# Mutational analysis of a nanobody against a RimI-like acetylase

The target was the ribosomal protein S18 acetylase RimI-like enzyme from Alphaproteobacteria.

Target sequence: MPLAVRLLLEGEIETFRRIRLEALHREPASFASSAADWEAAPPDDWRRRLAIGPVAVAFRDEEPVGLMGLIPEGGRRMAHRGTLVMVYVRREERGAGLASRLLATVAAAGEALGIRQIELHASVENPTALGFYRREGFVEVGRMPAAFIHDGREIGEVVMVRQAP

Starting nanobody, numbered sequentially: QVQLQESGGGLVQAGGSLRLSCAASGSISSNTNFGWYRQAPGKQRELVAHSLVRRPSEYADSVKGRFTISRDNAKNTVYLQMNSLKPEDTAVYYCNAQIGGRGNDFEDYWGQGTQVTVSS

The predicted pose of the binder on its target:
Amino acid sequence: MPLAVRLLLEGEIETFRRIRLEALHREPASFASSAADWEAAPPDDWRRRLAIGPVAVAFRDEEPVGLMGLIPEGGRRMAHRGTLVMVYVRREERGAGLASRLLATVAAAGEALGIRQIELHASVENPTALGFYRREGFVEVGRMPAAFIHDGREIGEVVMVRQAP
Amino acid sequence: QVQLQESGGGLVQAGGSLRLSCAASGSISSNTNFGWYRQAPGKQRELVAHSLVRRPSEYADSVKGRFTISRDNAKNTVYLQMNSLKPEDTAVYYCNAQIGGRGNDFEDYWGQGTQVTVSS
Repeated sequence: MPLAVRLLLEGEIETFRRIRLEALHREPASFASSAADWEAAPPDDWRRRLAIGPVAVAFRDEEPVGLMGLIPEGGRRMAHRGTLVMVYVRREERGAGLASRLLATVAAAGEALGIRQIELHASVENPTALGFYRREGFVEVGRMPAAFIHDGREIGEVVMVRQAP
Repeated sequence: QVQLQESGGGLVQAGGSLRLSCAASGSISSNTNFGWYRQAPGKQRELVAHSLVRRPSEYADSVKGRFTISRDNAKNTVYLQMNSLKPEDTAVYYCNAQIGGRGNDFEDYWGQGTQVTVSS
């Protein structure tokens, strides 16, 4: 069963839309965006999101099964920084190292942009994701007690950082 | 969070010019991507121009060479200079800000819109 991980090309909007909406539908508490907000979004909204920074996707037999994105920091004095977003691997595909491959792929693309420090905001309610980030060398640097609202509940976040060697 | 307020719309004759402004307040950072969208009656919202972090600004094909997006970080203001206006440019124009990195995702903010009407 061929597993592949690669960066999306600028025009691969439908692949991006498919896996992104899957993530929002299957794990709504993990993301600040909702599936409803993006289900009716026109192609230009998806193109804009894909253009912001590199997006890696994991495939099984040409079907997208996971993704990670990296957003570069824009300030001249902060150009070495980027933020990991849209982190998702389909539950049935977990345990096969896809998350590590996605991270390595998007981090390499970030290095080409001059990014040497990657940060992320992860839900305190997702211990599996937090464990993965710790194994990948991320260190907790702070917490936000009420980072966003889902179903009327305040969701706390942990802020983590990884330095490139 | 972030509030966006558009201004500068109005009625103008074909061939004329307008400059739209979008004043941003709140938690604005250097990683904020700004865009201008428009929506004509009975049509879907479409991207006009966007100012991307660490990438060149991009434009819809229908406005390339006529419209220019710019930003003044000192004033937290994004502009859309619209030249050689055509009746087809008639629409409500919306400012959008996207700030990444919260909640494992992006945060979108929209202004209330400003009407641009181009008469023939």

All structures and binding effects are computational predictions, not experimental measurements.

## CDR2 and CDR3

With Val53→Ile and Gln98→Leu, the nanobody was predicted to bind far more strongly, and this mutant became the parent for subsequent mutations. In CDR2, Val53 had only grazed target Pro72, Glu73 and Gly74, whereas the larger isoleucine packed against them. In CDR3, Leu98 kept the glutamine's contacts with target Arg48 and Ile52 and added Arg49. Leucine suits the hydrocarbon stems of arginines, and better packing at the two sites probably outweighed the loss of a salt bridge from binder Asp108 to target Arg48.

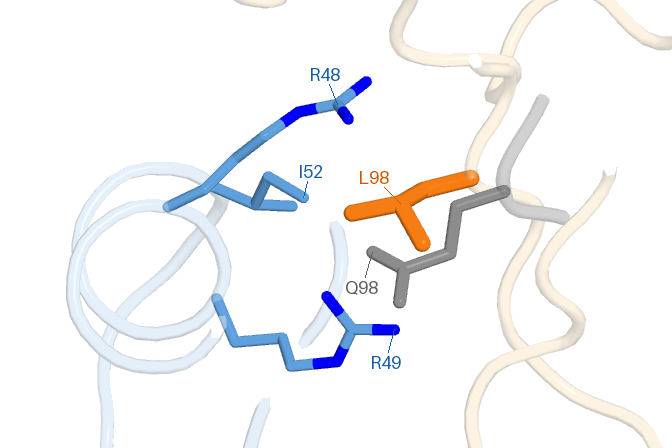
Gln98→Leu beside target Arg48, Arg49 and Ile52, with the old side chain in gray, the new one in orange and target residues in blue. Throughout, dashed lines are the polar contacts of just the one model drawn; some don't hold up in repeat predictions, and the text doesn't count them.

When Gly101→Tyr and Arg102→Lys were made in CDR3, predicted binding was poorer, and the parent was retained. Tyr101 packed on target Thr83 and formed a backbone hydrogen bond to His121, both of which the glycine had only brushed. Lys102 remained as peripheral as the arginine. These contacts did not explain the decline.

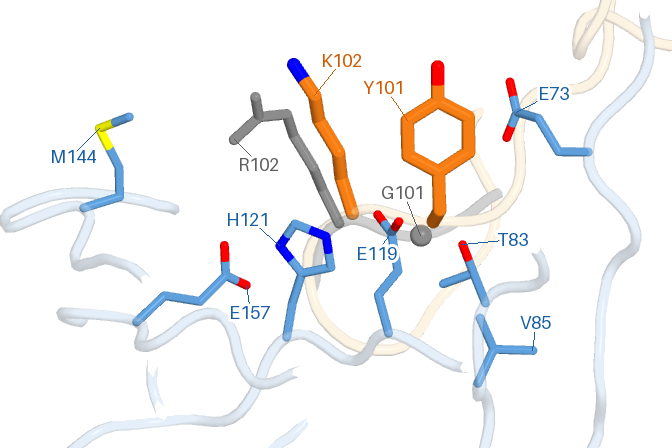
Gly101→Tyr and Arg102→Lys near target Thr83, His121 and Glu157.

For predicted binding, Gly101→Thr with Gly103→Ala was harmful, and neither was kept. Thr101 made only glancing contact, like the glycine. Ala103 preserved the backbone hydrogen bonds to target Ala32 and Glu157 and added packing on Ala32 and Phe148. With no evident loss of contact, the cost may have lain in CDR3 conformation, since glycine permits backbone angles that other residues disfavor.

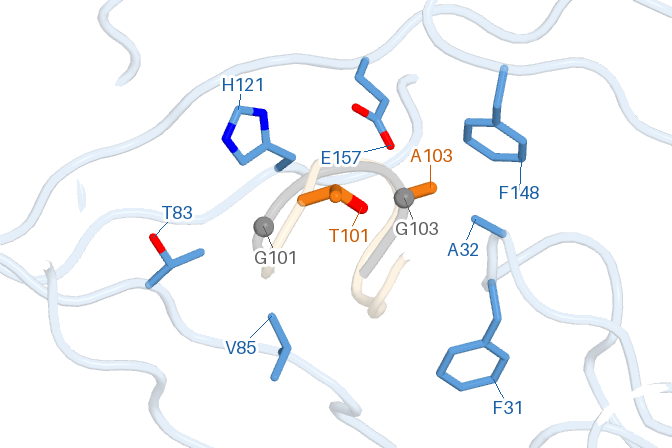
Gly103→Ala and Gly101→Thr near target Ala32, His121, Phe148 and Glu157.

The Leu52→Val, Asp105→Asn mutant was predicted to lose much affinity and was discarded. In CDR2, the shorter valine still packed on target Ile52 but no longer on Ala51. In CDR3, neutral Asn105 reduced the aspartate's salt bridge with target Arg20 to a hydrogen bond and lost its bonds to the backbone of Ala32 and Ser33. The missing charge was a plausible cause, although the lost packing may also have contributed.

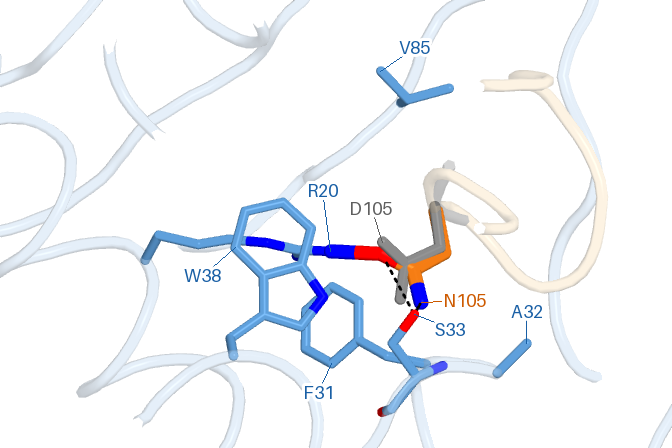
Asp105→Asn beside target Arg20, Ala32 and Ser33.

## CDR1 and the flanks of CDR3

After Ser30→Phe and Asp108→Thr, the complex was expected to form less readily, so the parent stood. Ser30 in CDR1 had hydrogen-bonded to target Glu73 and Gly74, and phenylalanine exchanged these bonds for packing along Gly74, Gly75 and Met78. In CDR3, Thr108 offered target Arg49 a hydrogen bond in place of a salt bridge. Both mutations thus weakened polar pairings, which the added bulk apparently could not replace.

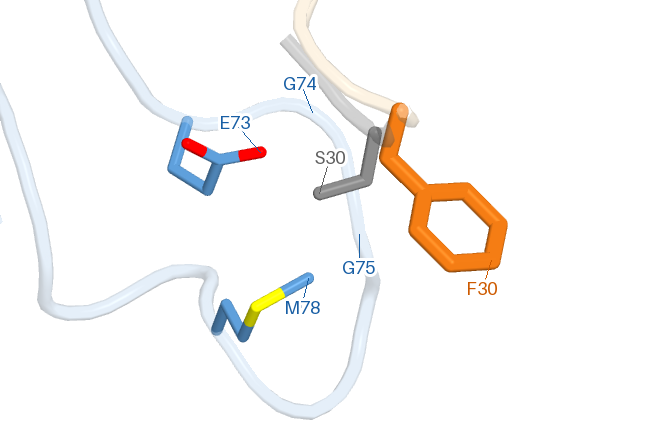
Ser30→Phe against target Glu73, Gly74, Gly75 and Met78.

Given Asn33→Trp and Gly100→Gln, the nanobody was predicted to bind far worse, and both were dropped. Trp33 in CDR1 extended the asparagine's packing from target Ile52 to Ile71 but lost a backbone hydrogen bond to Arg48. Gln100 in CDR3 also packed on Ile71, which the glycine had scarcely reached. Binder Ser30 and Asn31 lost backbone bonds to target Gly74 and Glu73, suggesting that crowding had displaced CDR1.

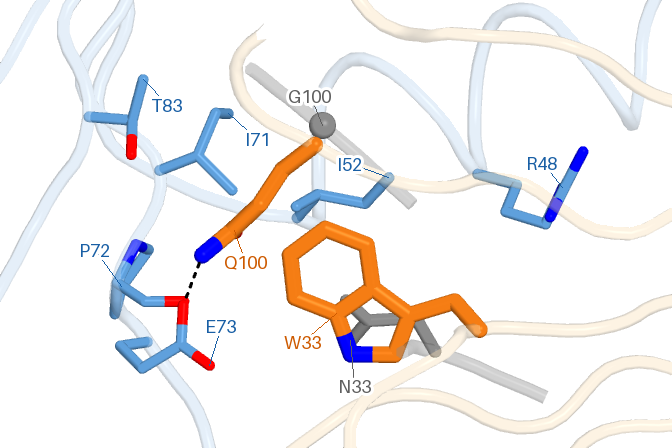
Asn33→Trp and Gly100→Gln near target Arg48, Ile52 and Ile71.

With Ser29→Arg and Gly100→Ala, the nanobody was predicted to bind more strongly, and this mutant became the parent. Ser29 in CDR1 had made no lasting contact, whereas the long, positive arginine formed salt bridges with target Glu73 and Glu119, despite lying near Arg81. Ala100 packed on target Ile71 with only a methyl group, presumably without crowding it. Either mutation could have supplied the gain.

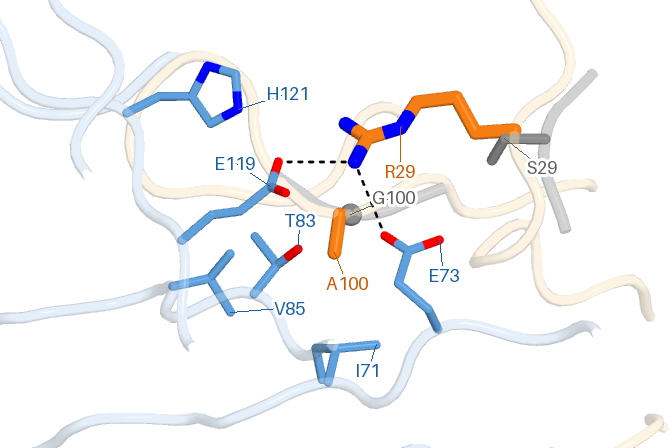
Ser29→Arg and Gly100→Ala near target Ile71, Glu73 and Glu119.

## The CDR3 tip and neighboring loops

When Gly103→Leu and Asn104→Ser were made, predicted binding was comparable, and the parent was kept. Leu103 packed on target Ser30, Phe31, Ser123 and Phe148 but lost the glycine's backbone bond to Ala32. Ser104 gave up the asparagine's packing on target Phe31, Met86 and Val87, while keeping a backbone bond to Met86 and adding bonds to Leu84 and His121. Gains and losses appeared to balance.

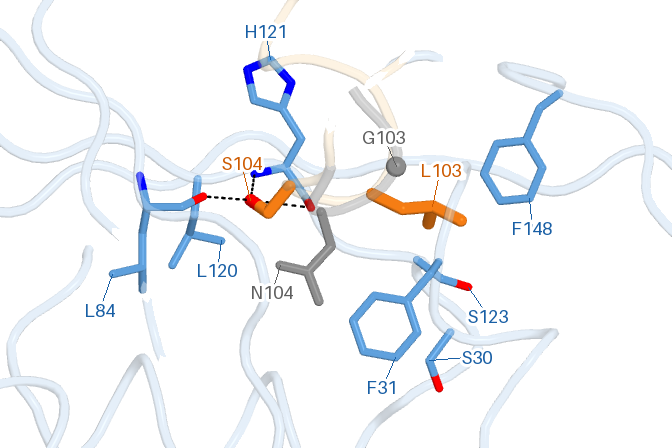
Gly103→Leu and Asn104→Ser near target Phe31, Leu84, His121 and Phe148.

For predicted binding, Arg29→His with Arg54→Tyr was essentially inconsequential, and neither was adopted. His29 lost the salt bridges to target Glu73 and Glu119, but also avoided the like charge of Arg81. In CDR2, Tyr54 packed on target Pro72 and Leu113, whereas the arginine had packed on Ala79 and bonded to the backbone of Glu73 and Leu113. Either the salt bridges were worth little or the aromatic packing compensated.

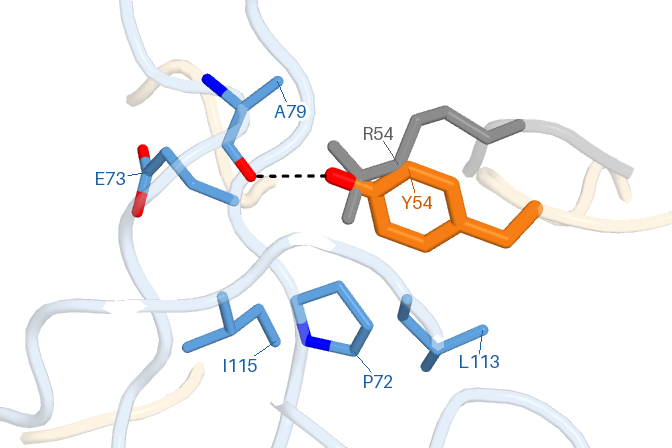
Arg54→Tyr beside target Pro72, Glu73, Ala79 and Leu113.

The Asn104→Ser, Phe106→Ile mutant was predicted to keep roughly the parent's affinity and did not replace it. Ser104 retained its hold on target Phe31 and the Met86 backbone but lost contact with Val87. Like the phenylalanine, Ile106 packed on target Val85 and Met86, but it exchanged Arg49 and Ile71 for Trp38 and Ile52. This largely hydrophobic site thus appeared to accept an aliphatic side chain.

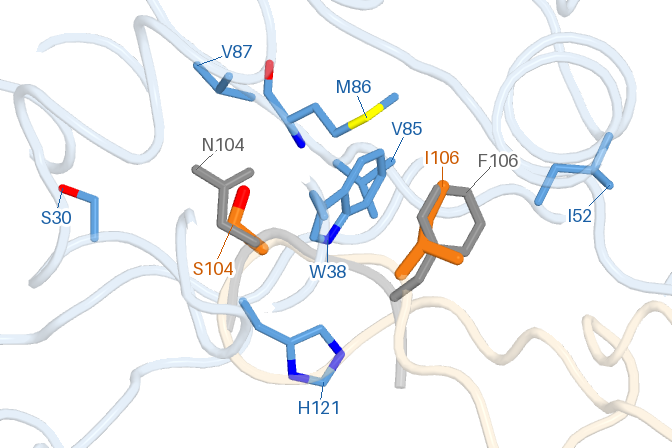
Asn104→Ser and Phe106→Ile near target Trp38, Ile52, Val85, Met86 and Val87.

After Phe34→Trp and Glu58→Lys, the complex was expected to form about as readily, leaving the parent unchanged. Either aromatic residue at CDR1 position 34 merely skimmed target Arg48. In CDR2, Lys58 turned a like-charge approach to target Glu10 into a salt bridge, but binder Arg29 lost its bridge to target Glu73, perhaps offsetting the benefit.

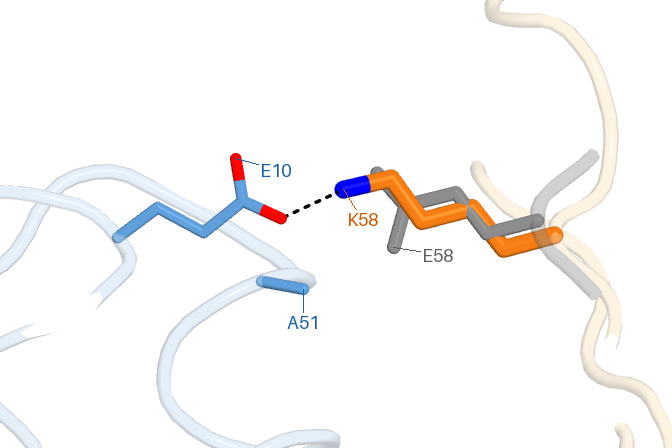
Glu58→Lys near target Glu10 and Ala51.

Given Ala97→Ile and Gly101→Ser in CDR3, the nanobody was predicted to bind worse, and the parent was retained. Neither position made more than marginal contact before or after, with target Arg48 and His121 respectively. However, binder Arg29 lost its bridge to target Glu119, and binder Ser30 lost packing and a hydrogen bond at target Gly74, suggesting an indirect disturbance of CDR1.

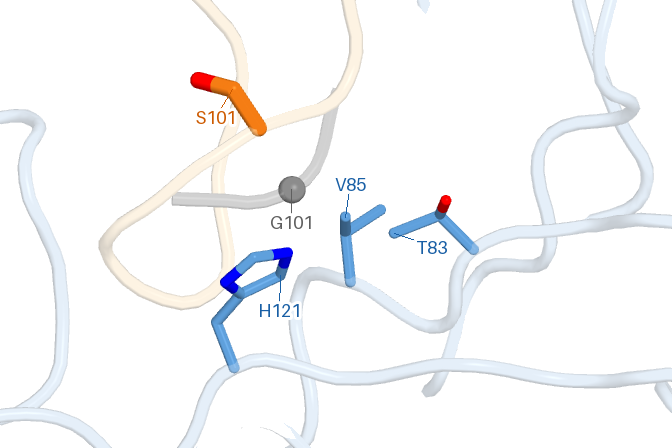
Gly101→Ser near target Thr83, Val85 and His121.

## Contacts around target Val85, Pro72 and Arg49

With Phe106→Ile alone, the nanobody was predicted to bind more strongly, and this mutant became the parent. Ile106 packed on target Ile52, Val85 and Met86, relinquishing Arg49 and Ile71. Binder Asn104 gained packing on target Val85 and a hydrogen bond to the His121 backbone, so the smaller side chain may have let the loop settle. Because the same mutation had been neutral alongside Asn104→Ser, the serine had probably cancelled its benefit.

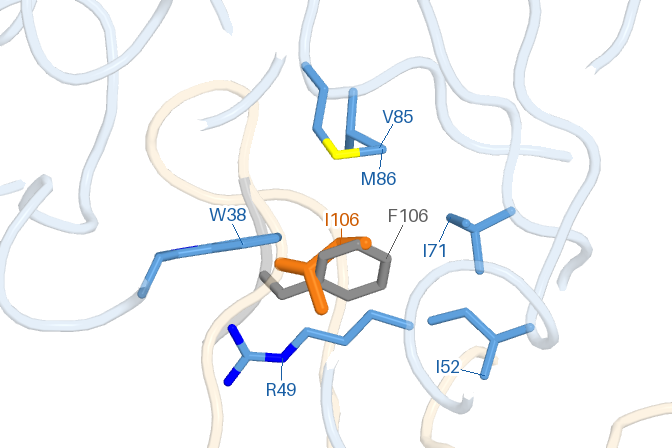
Phe106→Ile among target Arg49, Ile52, Ile71, Val85 and Met86.

When Ile53→Arg and Asp108→Arg were made, predicted binding was poorer, and both were rejected. Arg53 preserved the packing on target Pro72, Glu73 and Gly74 and added a hydrogen bond to the Pro72 backbone. Arg108 found a salt bridge with target Asp45 but placed a positive charge beside Arg49, the aspartate's former partner. This reversal seemed the likelier liability, although it was not tested alone.

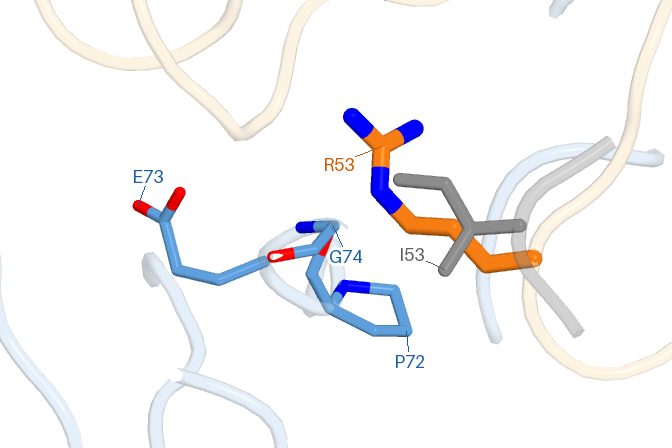
Ile53→Arg against target Pro72, Glu73 and Gly74.

For predicted binding, Asn104→Val was harmful, and the parent was kept. Valine packed on target Val85, Val87 and Ala122, and the main-chain bonds to Met86 and His121 survived. It could not, however, reproduce the asparagine's side-chain bonds to the backbone of Met86, Val87 and His121, and packing on Phe31 was lost. Binder Gly103 also lost its bond to target Ala32. The site therefore appeared to need a polar side chain.

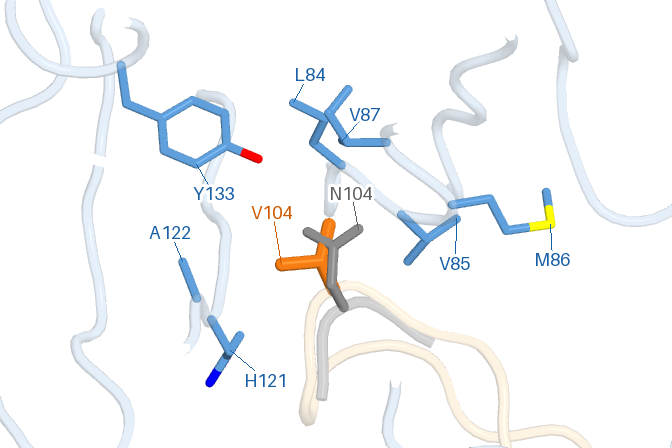
Asn104→Val beside target Val85, Met86, Val87 and His121.

## The preferred interface

The best design carried Ser29→Arg, Val53→Ile, Gln98→Leu, Gly100→Ala and Phe106→Ile, and was predicted to bind far better than the starting nanobody, with a confidently modelled interface.

Final sequence: QVQLQESGGGLVQAGGSLRLSCAASGSIRSNTNFGWYRQAPGKQRELVAHSLIRRPSEYADSVKGRFTISRDNAKNTVYLQMNSLKPEDTAVYYCNALIAGRGNDIEDYWGQGTQVTVSS

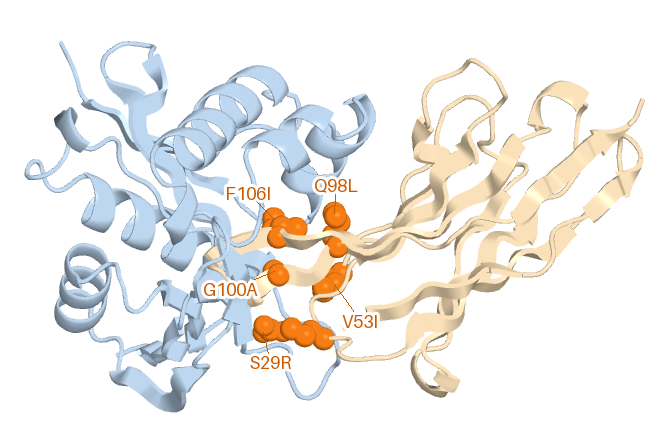
The final complex, with the target in pale blue, the binder in pale orange and side chains that differ from the start as orange spheres.

The predictions favored moderately sized aliphatic side chains on the binder: Ile53 against target Pro72 to Gly74, Leu98 against Arg48, Arg49 and Ile52, Ala100 against Ile71, and Ile106 against Ile52, Val85 and Met86. They also favored Asn104 for bonding to the target backbone, Asp105 and Asp108 opposite target Arg20 and Arg49, and Ser30 beside target Glu73 and Gly74. Arg29 complemented target Glu73 and Glu119, although it was not shown to be essential.

The predictions argued against valine at binder position 104, bulky residues at 30, 33 and 100, shortening Leu52, replacing Gly101, and removing the negative charge at 105 or 108. Apart from the effects of Phe106→Ile and Asn104→Val, these preferences were inferred from paired mutations and remain tentative for any single position.